# Fitting an antibody to an acidic loop between helices

How does a protein grip a surface that mixes glutamates, arginines and exposed backbone with small nonpolar groups? Covering a polar group takes away its water, so the binder must offer a replacement partner while fitting closely against proline and alanine. This is the problem posed by a site on a bacterial SCP orthologue domain-containing protein from Actinomycetes.

Target sequence: MPAQPIPAEELRAAVEPVRAWLAGEAEQPPRAAVGAAVKTSARWLAQQAPGRSVEVRVPPHVAVQCIAGPRHTRGTPPNVVETDAATWLRLATGTLDWATAAADGKLTASGNRADLSGHLPLSPLSPSGRHRGQKPSPG

Starting antibody Fv: VH: QVQLVQSGAEVKKPGASVKVSCKASGYDFLFSITHWVRQAPGQGLEWMGRISYFTGRTKYAPRLQDRVTMTRDTSTSTVYMELSSLRSEDTAVYYCARDLDDNTLYWGQGTTVTVSS VL: DVVMTQSPLSLPVTLGQPASISCKSSQSLVKYKRYIYLNWFQQRPGQSPRRLIYENSNRDSGVPDRFSGSGSGTDFTLKISRVEAEDVGVYYCMQYVQLPLTFGQGTRLEIK

A model of the two together, with the target as the first chain:
């Protein structure tokens, strides 16, 4: 059965229970809420930037493939981004930028093409509605 | 290993103020929340409030909001709770509890505050 | 405020036997249609509290599998399948669906 596209409203609803926590303004939310937010946001990224050139891992919740480009070839390093759930969600909402997360060791990005900074934050979750390095999303 | 160390026991007279500290040792997480919970002798637990370590913003229990102040000093990894206009019913053990990103909750050892005339 | 009511308040148990503690809330602890905002804590004599169960049914790190939580809505239960001597202490349920955070009165578990 083909998957339905994730609408922006579904992504916003999945992230809403965790937003205050991500901003440092509330206590730990239910772990199920964190998992749902991670799965929905990672799958939304894969929907918006489809492809198989980069794998995003947020254990134990989800792994998705995304980003157009050459497929990984046997004998070369795969392009992998790995983060914990809180870091992923802070990148996705724009609370934390890519350069800071990488410098602080909050994510690992291996392979020549494993830089997602142009795809984060996710535009439905951004406070300004603007995607970094991209034209603003239609209002 | 993260450990929370609270300041020592206090004896106060009614009408005075007390300020209890809670210092994280090991290392500190920017996005943590610190709760303060007290326990009167032989009684249960009462939530007093919380402070965001990142923003310094606070939420207090309505019963205490006119007497409690929580602050933090990021340079020393320390959170403070000050309770003013002390009454005998404020005699309790005061605990800090720090909630971290990875769903870990650390507790301080407790600070006994005794209010007596 | 959400009122949390525990029963029993005193629970003498024979070593090796099961124990069950009830916690009832004055309003639903379910938010966003599905997430349960309830934790259970243990306080051993002379110690700080320790979280046992988060989100109603998940054991915290290092908590033995003889502890389990169940329930939904307004009605929750902590069970100990076989009480051990180290389980002596006071048990609290706590809601975090809304501020102020509130605890039950506590259930004192003792070996008889």
């Amino acid at each position: 059965m083909p998957a339905q596209p994730i609408p922006a409203e579904e992504l916003r609803a999945a992230v809403e229970p965790v937003r205050a926590w991500l901003a440092g303004e509330a206590e730990q939310p239910p772990r199920a809420a964190v998992g749902a937010a991670v799965k929905t946001s990672a799958r939304w990224l894969a929907q918006q930037a489809p492809g198989r050139s980069v794998e995003v891992r947020v254990p134990p919740h989800v792994a998705v493939q995304c980003i157009a480009g050459p497929r990984h070839t046997r004998g070369t390093p795969p392009n992998v981004v790995e983060t914990d759930a809180a870091t992923w969600l802070r990148l996705a909402t724009g609370t934390l930028d890519w350069a800071t997360a990488a410098a602080d060791g909050k994510l690992t990005a291996s392979g020549n093409r494993a830089d997602l900074s142009g795809h984060l934050p996710l535009s439905p979750l951004s406070p300004s509605g603007r995607h970094r390095g991209q034209k603003p999303s239609p209002g | 290993q993260v450990q929370l160390v609270q300041s020592g026991a206090e004896v106060k007279k009614p009408g005075a103020s007390v300020k209890v500290s809670c210092k994280a040792s090991g290392y500190d997480f920017l996005f943590s929340i610190t709760h303060w919970v007290r326990q009167a002798p032989g009684q249960g637990l009462e939530w007093m409030g919380r402070i965001s370590y990142f923003t310094g913003r606070t939420k207090y229990a309505p019963r205490l909001q006119d007497r409690v102040t929580m602050t933090r000093d990021t340079s020393t990894s320390t959170v403070y709770m000050e309770l003013s206009s002390l009454r005998s019913e404020d005699t309790a053990v005061y605990y800090c509890a720090r909630d971290l990103d990875d769903n870990t909750l650390y507790w301080g050892q407790g600070t006994t505050v005794t209010v007596s005339s | 405020d959400v009122v949390m009511t525990q029963s029993p308040l005193s629970l003498p148990v024979t070593l090796g036997q099961p124990a069950s503690i009830s916690c009832k809330s004055s309003q639903s602890l379910v938010k966003y249609k599905r997430y349960i905002y309830l934790n259970w804590f243990q306080q051993r004599p002379g110690q700080s509290p320790r979280r046992l169960i988060y989100e109603n049914s998940n054991r915290d790190s290092g908590v033995p599998d003889r502890f389990s939580g169940s329930g939904s809505g307004t009605d929750f239960t902590l069970k100990i399948s076989r009480v051990e001597a180290e389980d002596v202490g006071v048990y609290y349920c706590m809601q975090y669906v809304q501020l102020p955070l509130t605890f039950g009165q506590g259930t004192r578990l003792e070996i008889k």

Antibody residues are marked HC for heavy chain or LC for light chain, and unmarked residues belong to the target. Numbering is sequential along each chain. All structures and binding effects here are computed, not measured.

At the start, the heavy chain lies along the G24–Q28 loop and reaches R90, while the light chain covers P17 and P30–A33.

## The heavy-chain loops, R90 and Q28

HC F31 rests against R90, and HC H35 only grazes E27. What does HC F31Y+H35K do? It is predicted to strengthen binding, and becomes the best design so far. The new residues make much the same contacts as the old. HC R50 gains packing against E27, but HC D99 and HC N103 lose hydrogen bonds to Q28, so the contacts do not clearly explain the gain.

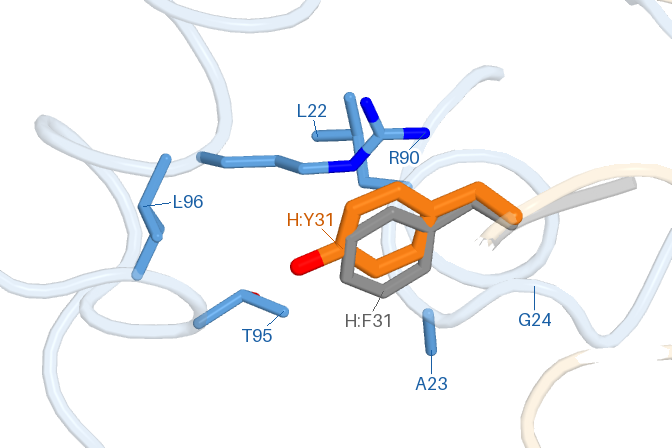
HC F31Y near G24, R90 and T95, with the old side chain gray, the new one orange and target residues blue. In every panel, a dashed line is a polar contact in that particular model; some don't hold up in repeat predictions, and the text doesn't count them.

What about HC Y31I+S52Y, where the tyrosine leans on R90 and the serine hydrogen-bonds to the backbone of G24? Predicted affinity is much lower, and the candidate cannot be placed reliably on the target. A ring may not fit where serine approaches the backbone, though either substitution could be responsible.

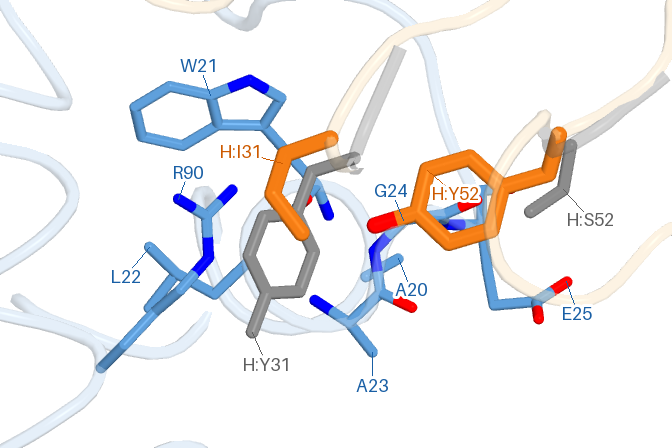
HC Y31I+S52Y laid onto the earlier design's pose, near G24, E25 and R90.

How does HC Y31M+N103I fare, replacing the ring on R90 and an asparagine lying against Q28? It is predicted to be strongly deleterious, again without a trustworthy pose. Isoleucine may be a poor neighbor for a polar glutamine, but there are no contacts to check that against.

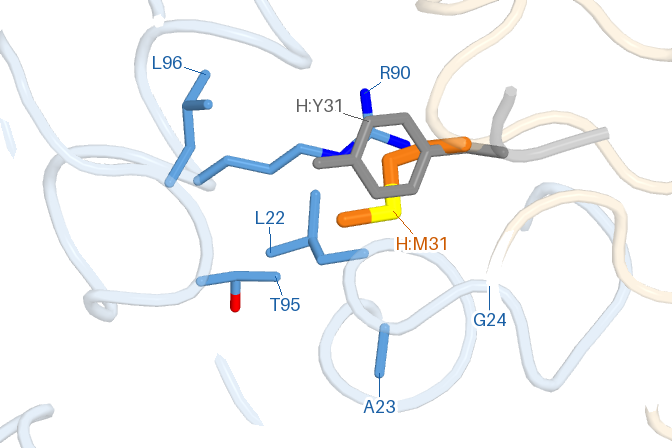
HC Y31M near A23, R90 and T95.

HC D99 brushes E27 and Q28, HC L100 brushes Q28, and neither HC T104 nor LC L38 has a steady contact. What follows from HC D99S+L100G+T104D with LC L38F? Predicted affinity is higher, and all four substitutions are carried forward.

HC S99 now packs against Q28. The backbones of HC G100, HC D102 and HC D104 hydrogen-bond to that glutamine, and the glycine also bonds to W21. HC K35 takes over the E27 salt bridge from HC R50, while LC F38 stays off the target. Glycine's flexibility plausibly lets the third heavy-chain loop close around Q28, although no substitution is isolated.

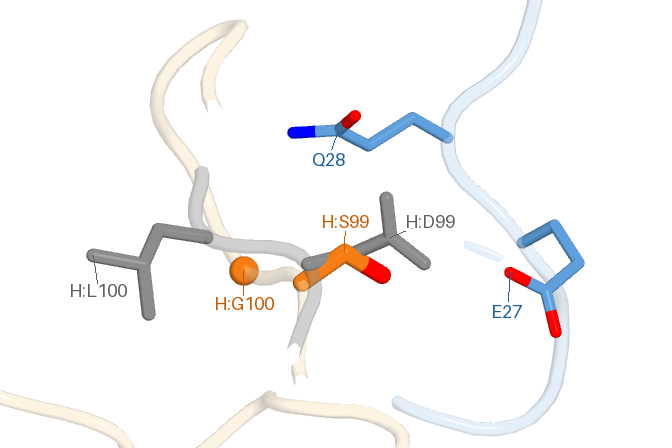
HC D99S+L100G beside E27 and Q28.

HC Y31 still lies on R90, and LC Y32 on P17. What happens with HC Y31T and LC Y32F? The pair is predicted to weaken binding greatly. LC F32 keeps P17, but HC T31 scarcely reaches A86 and R90, and HC T55 loses its hydrogen bond to E25. Threonine may be too short to cover the arginine.

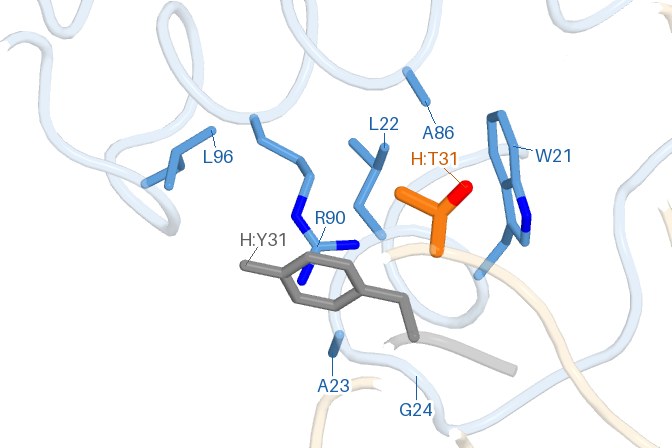
HC Y31T near W21, A86 and R90.

And HC Y31M+D104E, which changes that ring along with an aspartate whose backbone bonds to Q28? This candidate is predicted to be roughly neutral, and the best design so far stands. HC M31 packs against A23 and R90, HC E104 only skims Q28, and LC Y96 gains contact with P30. Methionine seems able to stand in for the ring, which casts suspicion on HC N103I in the earlier pairing, though the surrounding loop has since changed.

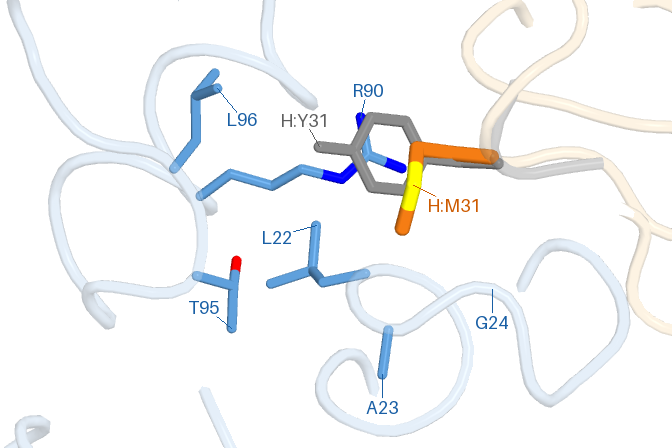
HC Y31M with L22, A23, G24 and R90.

## The stretch from G24 to P30

HC I33 covers G24, E25 and A26, and HC S99 sits against Q28. What is the effect of HC I33A+S99T? It is predicted to be deleterious. HC A33 hardly reaches the target. HC T99 still meets Q28, but HC G100 and HC D102 lose their backbone hydrogen bonds. Threonine's extra methyl may disturb the loop, though its effect cannot be separated from the alanine's.

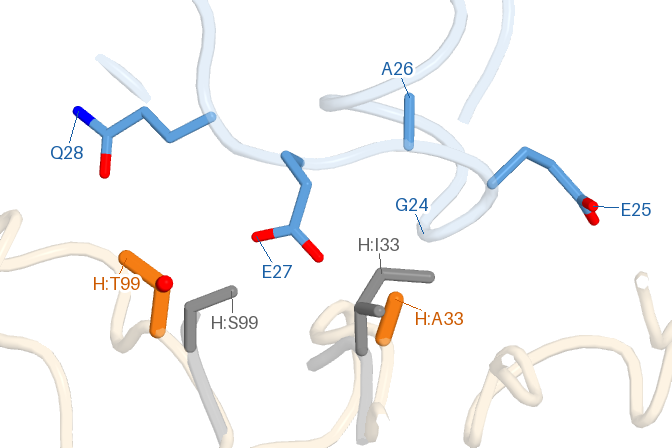
HC I33A+S99T along G24 to Q28.

HC G100 and HC D102 offer their backbones to Q28, HC N103 touches R31, and LC Y35 spans P17, P30, A32 and A33. How does HC G100N+D102W+N103E with LC Y35M compare? Predicted affinity is far lower. HC E103 gains a salt bridge to R31 and a hydrogen bond to Q28, but the loop's backbone bonds to Q28 disappear, and LC M35 lets go of P17. A new charge pair apparently cannot make up for that lost fit.

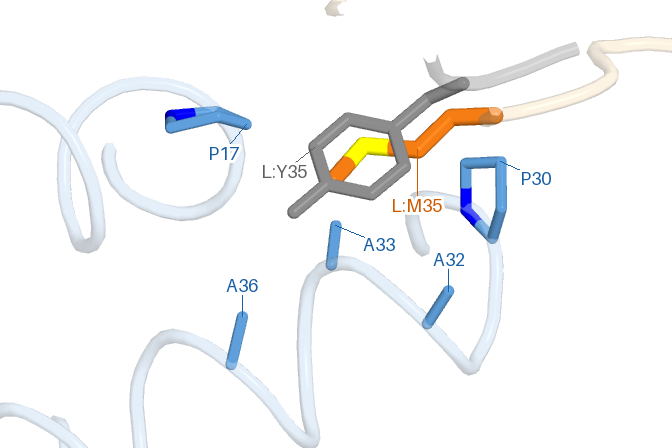
LC Y35M near P17, P30, A32 and A33.

What if HC D104T and LC Y37R replace the aspartate bonded to Q28 and a ring resting on P30? They are predicted to weaken binding sharply. HC T104 has no steady contact, LC R37 merely skirts Q28–P30, and HC G100 loses its hydrogen bonds. Aromatic faces pack well against proline, and a flexible, charged arginine is probably a poor replacement.

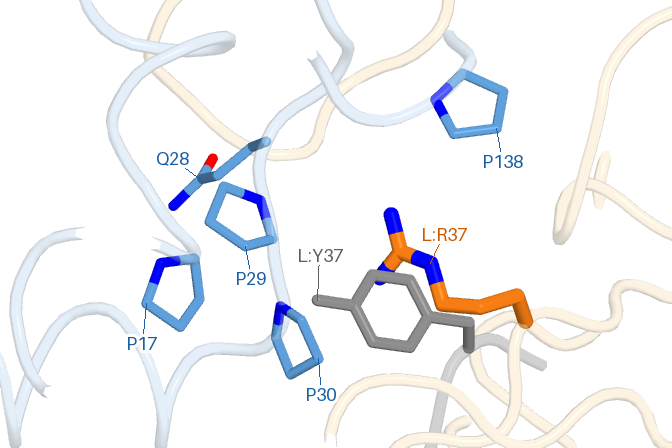
LC Y37R near Q28, P29 and P30.

HC I33 lies over G24–A26, while HC D101 touches A86 and forms a salt bridge with R90. Where does HC I33M+D101Q lead? Predicted affinity is lower. HC M33 retains E25 and A26, but HC Q101 only grazes D84, and HC G100 and HC D102 release Q28. The salt bridge may help hold this loop in position.

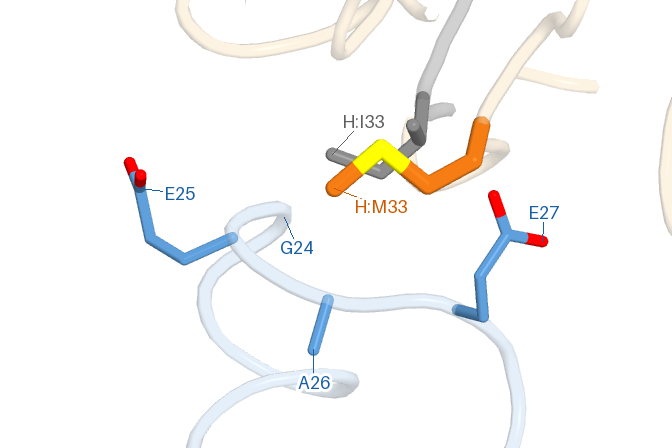
HC I33M beside G24, E25, A26 and E27.

HC Y31 and HC D101 both meet R90, HC D104 bonds to Q28, and LC K31 has no lasting contact. What comes of HC Y31D+D101E+D104Y with LC K31Q? It is predicted to be highly deleterious. The pose shifts: HC D31 pairs with R90, HC E101 and HC Y104 disengage, LC Q31 remains apart, and HC S52 loses its bond to G24. Where the acid sits seems to matter more than simply having one near R90.

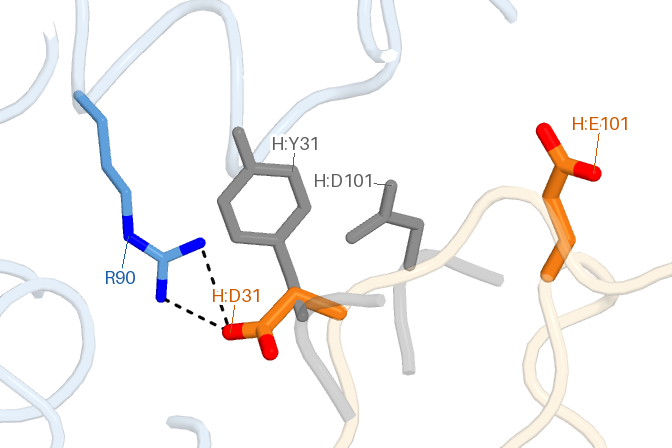
HC Y31D+D101E around R90, with the old binder laid onto the new pose.

HC I33 still covers G24–A26, and LC Y96 lightly touches E27–P30. How does HC I33A fare alongside LC Y96I? The candidate is predicted to be beneficial and becomes the best design so far. HC A33 packs against G24, LC I96 and HC K35 pack against E27, and HC S52 adds a hydrogen bond to the backbone of A23. The smaller side chains may let the target loop settle closer. HC I33A has now appeared with opposite outcomes, so its partner matters.

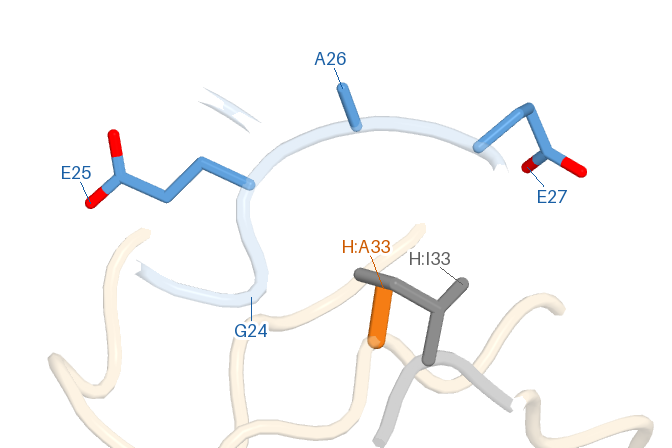
HC I33A along G24 to E27.

## Around P30 and the heavy-chain rim

HC S52 bonds to the backbone of A23 and G24. LC Y35, LC Y37 and LC E55 surround P30, with the glutamate also bonding to the backbone of R31. What does HC S52H with LC Y35L+Y37L+E55F do? It is predicted to weaken binding severely, and no dependable pose emerges. Crowding at HC position 52 and loss of the tyrosines around P30 are both possible causes.

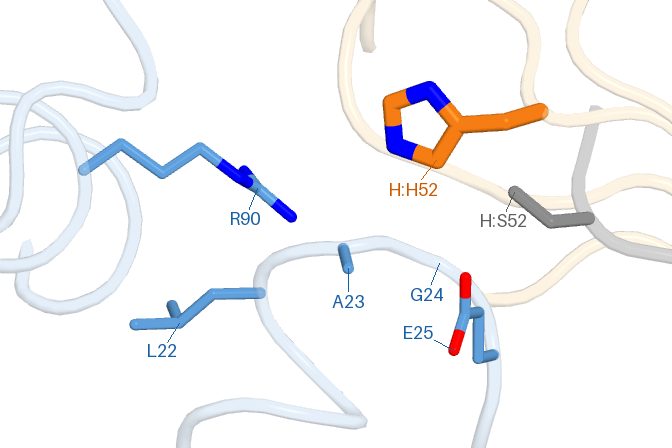
HC S52H near A23, G24 and E25.

HC R50 touches E25, HC N103 touches R31, and LC Y35 and LC E55 flank P30. What about HC R50K+N103W with LC Y35I+E55I? Predicted affinity is lower. HC K50 bonds to the backbone of E25 and P138, and HC W103 reaches W21, Q28, P29, R31 and V34. However, LC I35 gives up A32 and A33, LC I55 loses the bond to R31, and packing on G24 thins. The new contacts seem to be worth less than those surrendered.

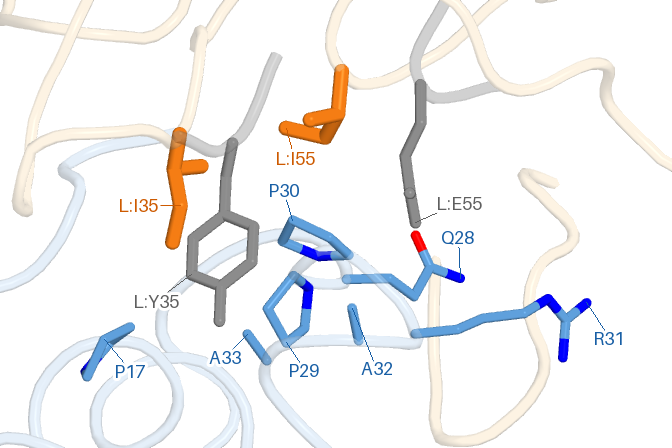
LC Y35I+E55I near P17, P30, R31 and A32.

HC Y31 now lies against R90 and T95 and shares a backbone hydrogen bond with G24, while LC E55 holds P30 and the backbone of R31. What happens with HC Y31L and LC E55Y? The pair is predicted to be strongly deleterious. HC L31 keeps only R90, LC Y55 packs along Q28–P30 without the hydrogen bond, and HC D28 loses a salt bridge to K106. Added packing probably cannot replace these polar anchors.

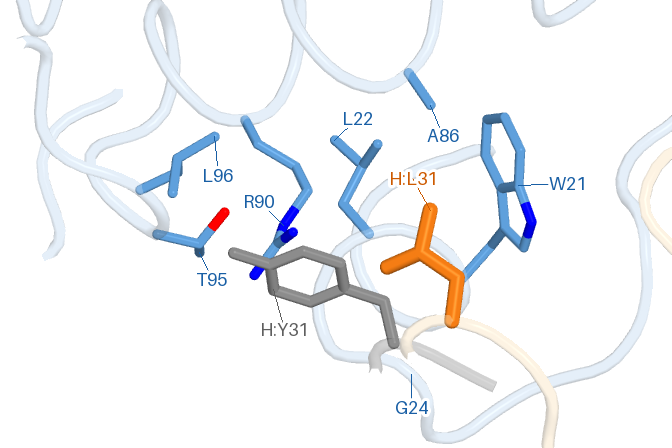
HC Y31L near G24, R90 and T95.

## The whole interface

The best design overall carries HC F31Y+I33A+H35K+D99S+L100G+T104D and LC L38F+Y96I. Its predicted affinity is far higher than that of the starting antibody, and its interface is modelled with confidence.

Final sequence: VH: QVQLVQSGAEVKKPGASVKVSCKASGYDFLYSATKWVRQAPGQGLEWMGRISYFTGRTKYAPRLQDRVTMTRDTSTSTVYMELSSLRSEDTAVYYCARSGDDNDLYWGQGTTVTVSS VL: DVVMTQSPLSLPVTLGQPASISCKSSQSLVKYKRYIYFNWFQQRPGQSPRRLIYENSNRDSGVPDRFSGSGSGTDFTLKISRVEAEDVGVYYCMQIVQLPLTFGQGTRLEIK

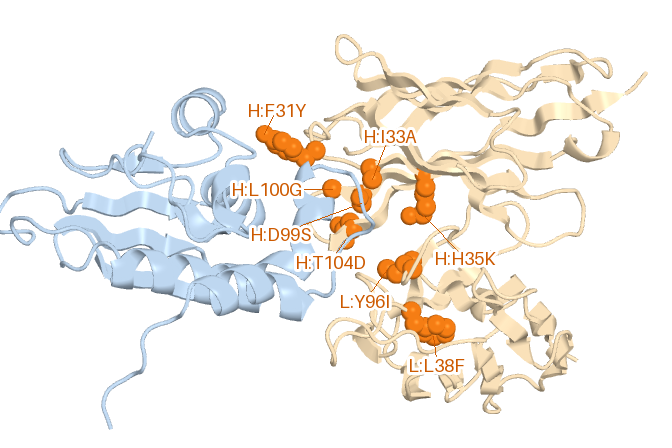
The final complex, with the target pale blue, the binder pale orange and side chains that differ from the start as orange spheres.

What, then, does this target want? The predictions favor small residues close to its loop: HC A33 and HC S52 at G24, and HC S99 and HC G100 at Q28, where the backbones of HC G100 and HC D104 supply hydrogen bonds. Around these they favor complementary charges, with HC K35 at E27, HC R57 at E25, HC D101 at R90 and HC D28 at K106.

For packing, they favor tyrosine at HC position 31, where methionine may also serve, and aliphatic LC I96 against E27. Tyrosines at LC positions 32, 35 and 37 cover P17 and P30, beside LC E55, which accepts a hydrogen bond from the backbone of R31.

The predictions disfavor candidates with bulky residues at HC position 52, short or branched ones at HC position 31, or substitutions that pull the third heavy-chain loop's backbone away from Q28, even in return for a new salt bridge. Because every candidate combines substitutions, these preferences for individual positions remain inferences.